# Reshaping a nanobody against a bacterial Fido domain

The target, a bacterial Fido domain-containing protein: MYSKLCEQESIRFPLYEKQRKAIDAVVKTVEGSWFGVTRFSASEEKAVAYLCFIIKDHPVTDGNKRLALLWFKIYCEVFELRPQEPEYGYDALAVGIEKTKLEMDSLLEAVKLILFGKVDMYT

The starting nanobody: QVQLVESGGGLVQPGGSLRLSCVDSRSISNYILLNWYRQAPGKERELVAALFHDVPISYADSVKGRFTISRDNAKNTVYLQMRDLKPEDTAVYYCNLITVRSDEGSPWGQGTQVTVSS

Folding the sequences together gives this model.
Amino acid sequence: MYSKLCEQESIRFPLYEKQRKAIDAVVKTVEGSWFGVTRFSASEEKAVAYLCFIIKDHPVTDGNKRLALLWFKIYCEVFELRPQEPEYGYDALAVGIEKTKLEMDSLLEAVKLILFGKVDMYT
Amino acid sequence: QVQLVESGGGLVQPGGSLRLSCVDSRSISNYILLNWYRQAPGKERELVAALFHDVPISYADSVKGRFTISRDNAKNTVYLQMRDLKPEDTAVYYCNLITVRSDEGSPWGQGTQVTVSS
Repeated sequence: MYSKLCEQESIRFPLYEKQRKAIDAVVKTVEGSWFGVTRFSASEEKAVAYLCFIIKDHPVTDGNKRLALLWFKIYCEVFELRPQEPEYGYDALAVGIEKTKLEMDSLLEAVKLILFGKVDMYT
Repeated sequence: QVQLVESGGGLVQPGGSLRLSCVDSRSISNYILLNWYRQAPGKERELVAALFHDVPISYADSVKGRFTISRDNAKNTVYLQMRDLKPEDTAVYYCNLITVRSDEGSPWGQGTQVTVSS
């Protein structure tokens, strides 16, 4: 996936050595397994995980929110996911992800609900 | 049953201030997205402010710098602080909250009327 993402963008992210290691750590976290169980098994869960971890782990010096949204978009295209766009827009969501004090597991659930959850019929 | 209650509206002169409250008897600590909307007669409901858990993430252009969204988990309340009120702010104001579980979303409440008139 990471290799395919880089090929499709034609732009390698401007990576210093430590930034490449940080991005590799995000990929390992999202794609890895623990006790024989993958932490993120569904494509929607992985797309959300990349978005949140890239923003929170800040693997590059600048543009982490833009990188995370680009990665999310390409991942969704590759895996044929159809996220729902937030009413307030993706940029505002990314700011919320960046600044919130919500713990990571709760953040992942919230963002998955926002982007892939069913619309509440009470609206 | 609907357990979401908006309050704090009223009649105020231009330039005045009001603080709206949104209370859910259960708990707001489970709500992830907490939004305020308003609807004037004959108009569609519009998003006024959005709070992503603890971070204000959006304000309508017409209220930026005048309105502030916040939460107080101890009081189980979400607030909309409105300052420098203008006649065009006259509307019924509603909160709408989204939980981590979509089956626990809040229906629209009765709203609270804000009237700005000289």

The site spans a helical surface of the target, including Leu93, Gly96, Leu107, Ala110 and Ile114, and loop residues such as Glu87, Tyr88 and Thr100. The nanobody, numbered sequentially, initially met it through all three CDRs and some framework. Structures and binding changes here are a model's predictions, not laboratory observations.

Each design was built on the current lead and compared with it. Substitutions, always in the nanobody, carried forward only when their design took the lead.

## Ala50Arg, Phe52His, Gly105Tyr

With arginine in place of Ala50, histidine in place of Phe52 and tyrosine in place of Gly105, the modelled interaction became far weaker. No reliable pose emerged. In CDR2, Phe52 had rested against the target's Leu93, Gly96, Thr100, Leu107 and Ile114, a largely nonpolar patch that probably suits histidine poorly. Arginine may also have crowded the target's Tyr88.

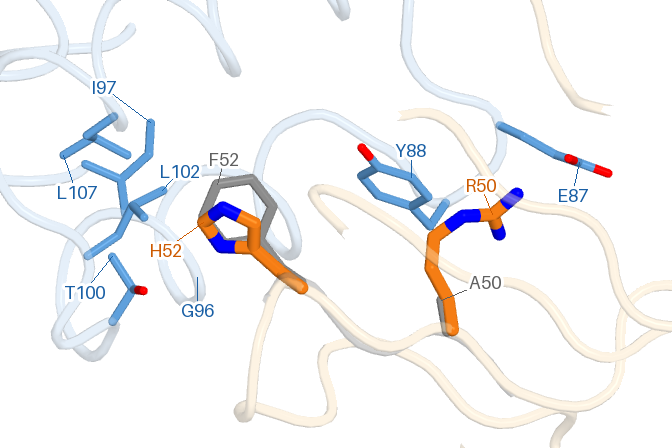
Phe52His and Ala50Arg overlaid on the earlier pose near target Tyr88, Gly96 and Leu107, with old side chains gray, new ones orange and target residues blue. Each close-up shows one of several predicted models, with close polar atoms joined by dashes; the text counts only contacts that most of the models share.

## Phe52Met, Gly105Leu

Methionine in place of Phe52 and leucine in place of Gly105 made a design inferior by the score. Its placement was uncertain. Methionine is hydrophobic but lacks the rigid, flat ring that the patch may favor. The CDR3 substitution, at a position that had grazed the target's Asp120, could also have contributed.

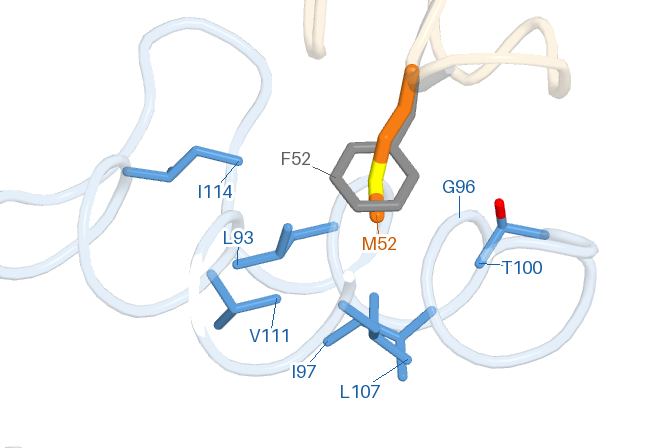
Phe52Met beside target Leu93, Leu107 and Ile114.

## Asn30Ser, Ile98Leu, Asp103Gly

Serine in place of Asn30, leucine in place of Ile98 and glycine in place of Asp103 strengthened the modelled interaction, and all three entered the current lead. In CDR3, Leu98 packed against the target's Leu113, which isoleucine had only brushed. Gly103 lightly touched the target's Asp120, where removing a negative charge may have eased repulsion. Position 30 still made no steady contact, and framework Leu47 lost its packing against the target's Glu87.

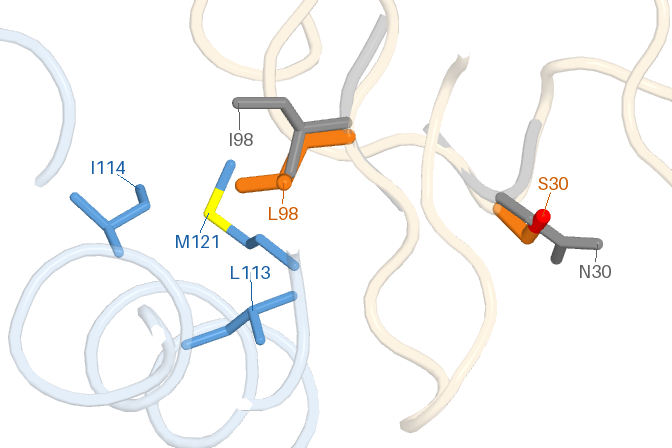
Ile98Leu and Asn30Ser, with target Leu113, Ile114 and Met121.

## Val55Ala, Val100Phe

The design with alanine in place of Val55 and phenylalanine in place of Val100 was far inferior by the score. The model could not place it confidently. Val55 had lain against the target's Gly96, Lys99 and Thr100, and Val100 against its Ala110. Shrinking the first may have left a gap, while enlarging the second may have caused crowding.

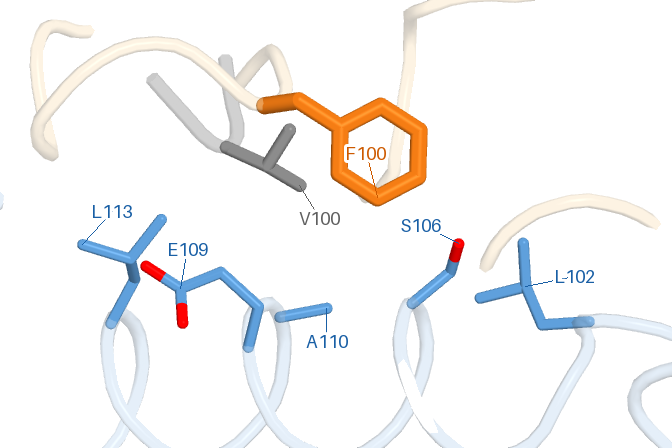
Val100Phe near target Glu109, Ala110 and Leu113.

## Ala50Ser, Ile57Arg

Serine in place of Ala50, together with arginine in place of Ile57, greatly weakened the modelled interaction. Both original residues had packed on the target's Tyr88, with Ile57 also reaching Ala92. The nanobody now adopted a different pose, with Ser50 making no steady contact and Arg57 skimming the target's Phe79. Polar side chains probably served the original hydrophobic contacts poorly.

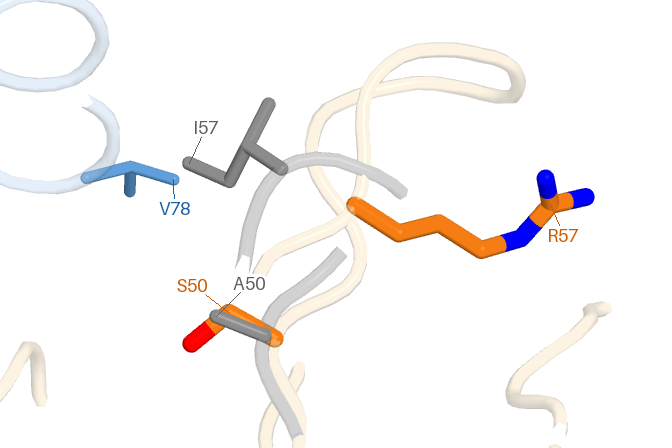
Ile57Arg and Ala50Ser near target Val78, with the old binder overlaid on the new pose.

## Ile57Phe, Val100Arg

With phenylalanine in place of Ile57 and arginine in place of Val100, the score marked the design as much inferior. No dependable pose was found. The ring kept position 57 hydrophobic but may have fitted badly against the target's Tyr88 and Ala92. Arginine, meanwhile, brought length and charge to a nonpolar contact with the target's Ala110.

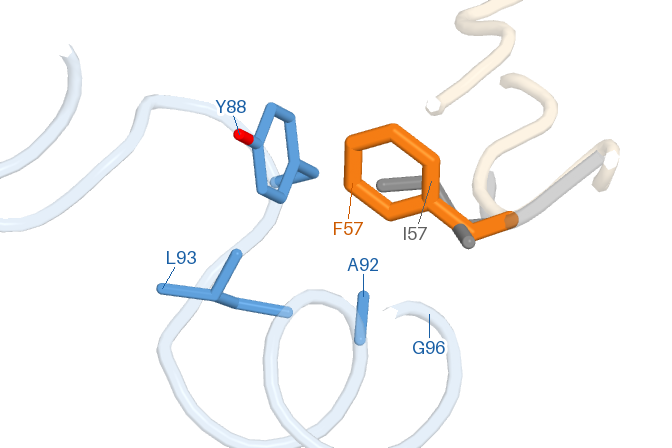
Ile57Phe overlaid on the earlier pose beside target Tyr88 and Ala92.

## Leu33Phe, Gly105His

Phenylalanine in place of Leu33 and histidine in place of Gly105 left the modelled interaction weaker. In CDR1, Leu33 had packed on the target's Tyr88, whereas the ring met Ile114 instead, perhaps a poor trade. Position 105 made no steady contact before or after.

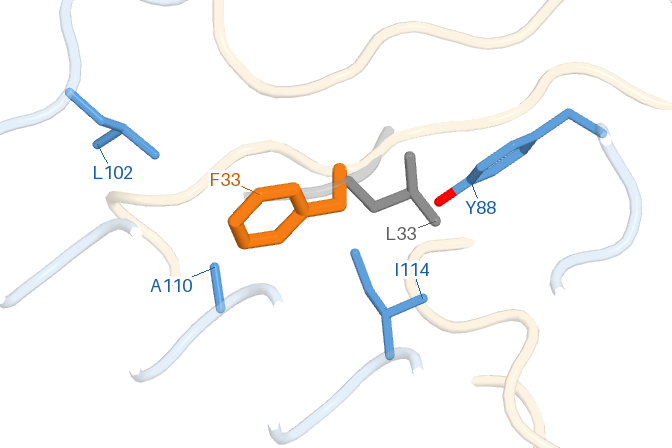
Leu33Phe with target Tyr88 and Ile114.

## Phe52Ser, Gly105Leu

The modelled interaction weakened sharply with serine in place of Phe52 and leucine in place of Gly105. The pose was unresolved. Gly105 had no steady partner in the current lead, while Phe52 covered the target's hydrophobic patch, including Ile97. A small, polar serine would leave much of that surface bare, making it the likelier cause.

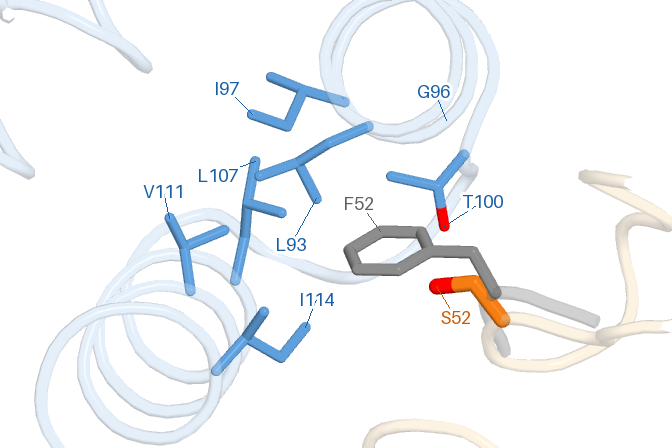
Phe52Ser overlaid on the earlier pose among target Leu93, Ile97, Leu107 and Ile114.

## Phe52Trp, Ile57Leu, Gly103Ser

Tryptophan in place of Phe52, leucine in place of Ile57 and serine in place of Gly103 proved far inferior by the score. No convincing arrangement appeared. Tryptophan may be too large for the space over the target's Gly96, although the altered branching at 57 and the reduced flexibility at 103 could also matter.

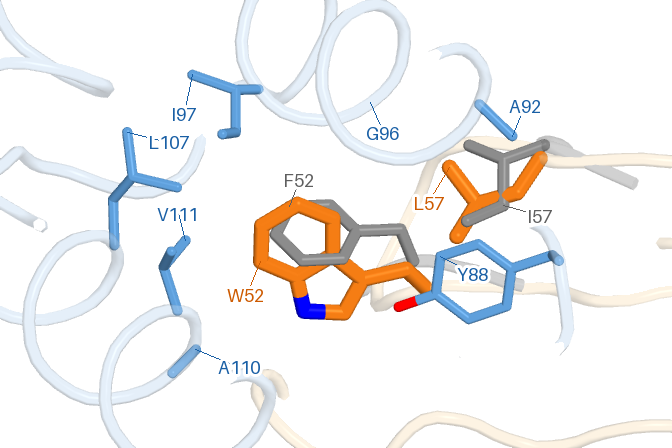
Phe52Trp and Ile57Leu near target Tyr88, Ala92, Gly96 and Leu107.

## Asp54Gly, Gly103Pro

With glycine in place of Asp54 and proline in place of Gly103, the modelled interaction was much weaker. The model settled on no trustworthy pose. Asp54 had hydrogen-bonded to the target's Thr100 and the backbone of Lys101, and glycine has no side chain for that job. Proline may also have constrained CDR3 awkwardly.

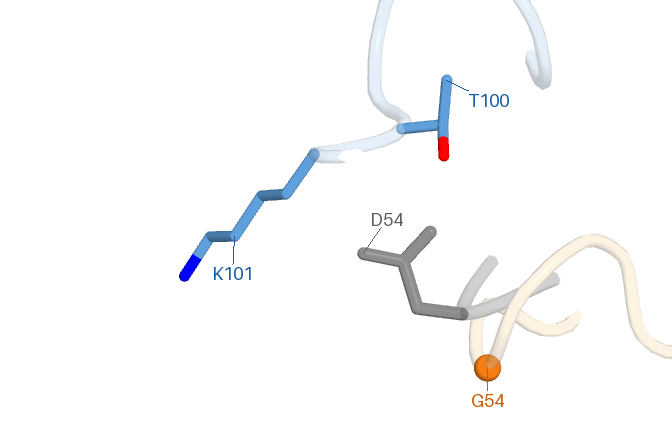
Asp54Gly overlaid on the earlier pose beside target Thr100 and Lys101.

## Thr99Arg, Val100Leu

Arginine in place of Thr99 and leucine in place of Val100 gave a design superior by the score, which became the current lead. The pose shifted. Where Val100 had met the target's Ala110, the longer Leu100 packed on Gln84 and Leu113. Position 99 only brushed the target's Leu113 either way, so leucine's nonpolar reach is the more plausible explanation.

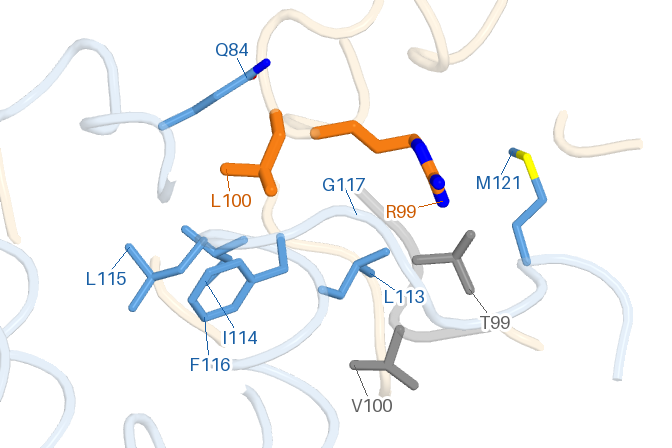
Val100Leu and Thr99Arg near target Gln84 and Leu113, with the old binder overlaid on the new pose.

## Ile32Val, His53Asp, Arg99Ser

The modelled interaction grew stronger with valine in place of Ile32, aspartate in place of His53 and serine in place of Arg99. All three joined the current lead.

The pose shifted again. Val32 packed on the target's Ala110, where Ile32 had lost steady contact. Asp53 kept histidine's packing on the target's Leu102 and hydrogen-bonded to Thr100, apparently taking over from the nanobody's Asp54, which lost its contacts with that loop. Ser99 remained peripheral. Elsewhere, the nanobody's Leu47, Leu100 and Trp108 gained packing on the target's Tyr88, Glu109 and Tyr122, respectively.

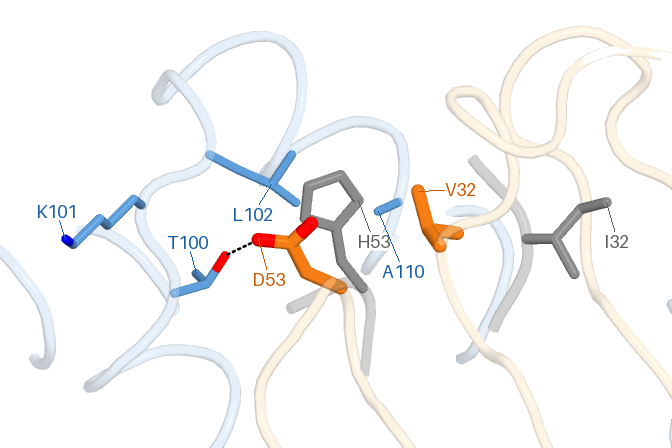
His53Asp and Ile32Val with target Thr100, Leu102 and Ala110.

## Val32Ile, Ala50Ser, Ser58His

Isoleucine in place of Val32, serine in place of Ala50 and histidine in place of Ser58 yielded an inferior design by the score. Positions 32 and 50 kept their packing on the target's Ala110 and Tyr88, respectively, and His58 met Tyr88 more fully than serine had. However, the nanobody's Leu33 lost the contact it had acquired with the target's Ile114. The added bulk may have disturbed neighboring packing.

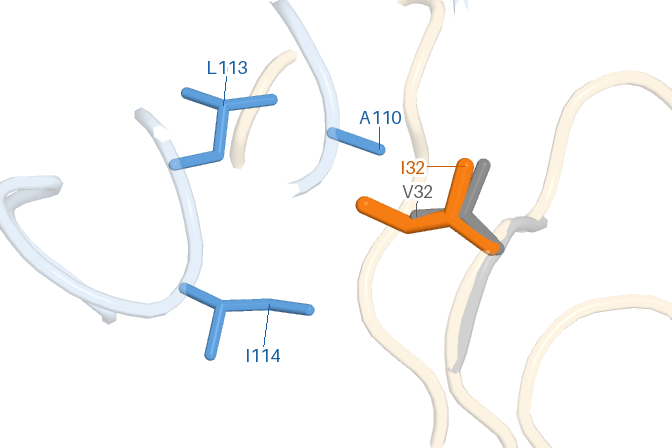
Val32Ile beside target Ala110, Leu113 and Ile114.

## Ser102Thr, Gly105Arg

With threonine in place of Ser102 and arginine in place of Gly105, the modelled interaction strengthened, giving a new current lead. Position 102 still had no steady partner. Gly105 had grazed the target's Val119, while Arg105 lightly touched Asp120 and Met121, and the nanobody's Trp108 lost its packing on the target's Tyr122. Attraction between arginine and aspartate is conceivable, but these faint contacts do not clearly explain the gain.

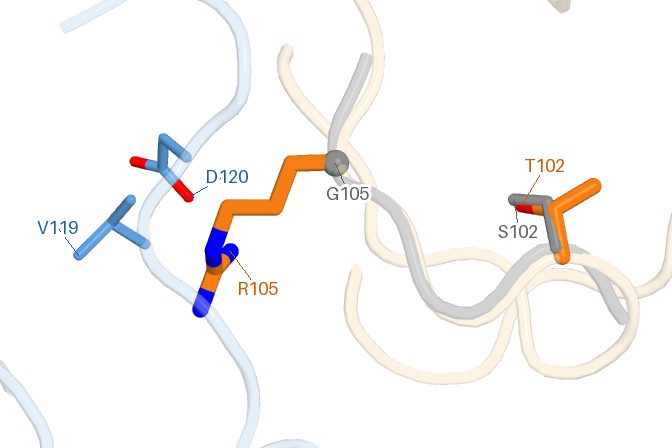
Gly105Arg and Ser102Thr, with target Val119 and Asp120.

## Phe52Leu, Val55Ile, Leu100Arg

Leucine in place of Phe52, isoleucine in place of Val55 and arginine in place of Leu100 made the modelled interaction far weaker. Of the target patch that phenylalanine had covered, Leu52 retained only Gly96. Arg100 kept the target's Glu109 but gave up Ser106 and Ala110, and Asp53 lost its hydrogen bond to the target's Thr100. New packing, from Ile55 onto the target's Thr100 and Leu98 onto its Ile114, apparently could not compensate.

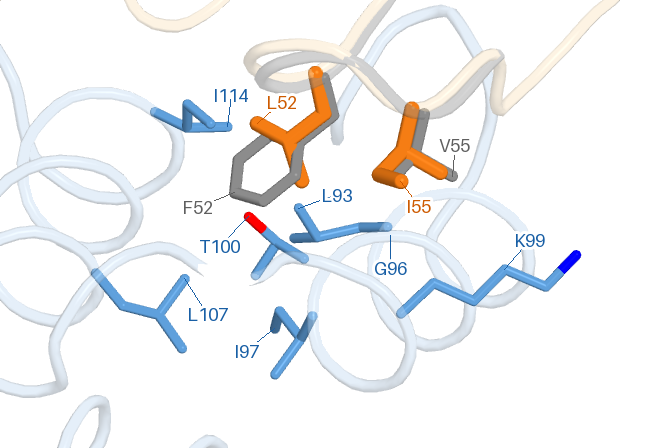
Phe52Leu and Val55Ile near target Gly96, Lys99 and Thr100.

## Leu33Val, Phe52Tyr, Ile57Val

Valine in place of Leu33, tyrosine in place of Phe52 and valine in place of Ile57 left the design greatly inferior by the score. Its pose could not be established. The valines shortened side chains that had both reached the target's Tyr88, and tyrosine may have pushed a hydroxyl into the nonpolar patch.

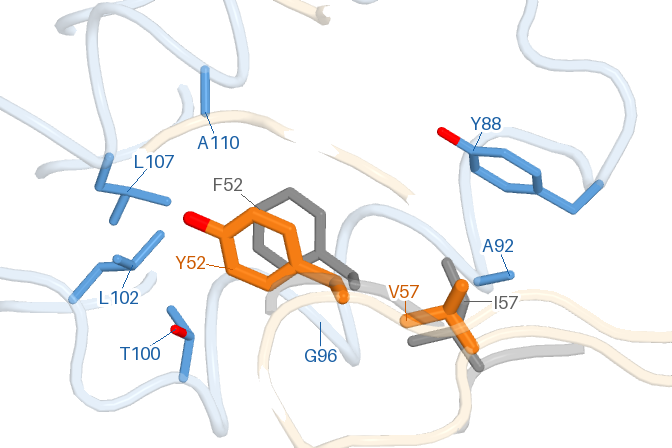
Phe52Tyr and Ile57Val overlaid on the earlier pose near target Tyr88, Ala92 and Leu107.

## What this target wants from a binder

The best design was the lead established by threonine at 102 and arginine at 105. It was far superior to the start by the score, with a confidently predicted interface.

Its sequence: QVQLVESGGGLVQPGGSLRLSCVDSRSISSYVLLNWYRQAPGKERELVAALFDDVPISYADSVKGRFTISRDNAKNTVYLQMRDLKPEDTAVYYCNLLSLRTGERSPWGQGTQVTVSS

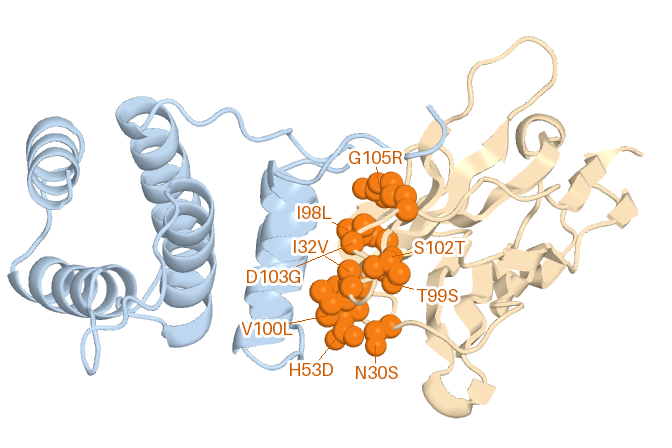
The final complex, with the target pale blue, the binder pale orange and side chains that differ from the start as orange spheres.

The predictions favor phenylalanine at nanobody position 52, covering the target's Leu93, Gly96, Thr100, Leu107 and Ile114. Every design replacing it fared worse, whether the newcomer was smaller, larger or more polar, though each also carried other substitutions.

Around the target's Tyr88, they favor closely fitted nonpolar side chains: Leu33, Leu47, Ala50 and Ile57, alongside a small Ser58. Val32 and Leu100 supply aliphatic packing on the target's Ala110, and Val55 rests on its Lys99. Hydrogen bonds complete the interface, from Tyr37 to the target's Glu87 and from Asp53 to its Thr100.

The same predictions argue against resizing positions 33 and 57, adding polarity at 50 or 57, placing arginine or a ring at 100, and leaving the target's Thr100 without a hydrogen-bond partner. Since substitutions always came in groups, these preferences remain inferences.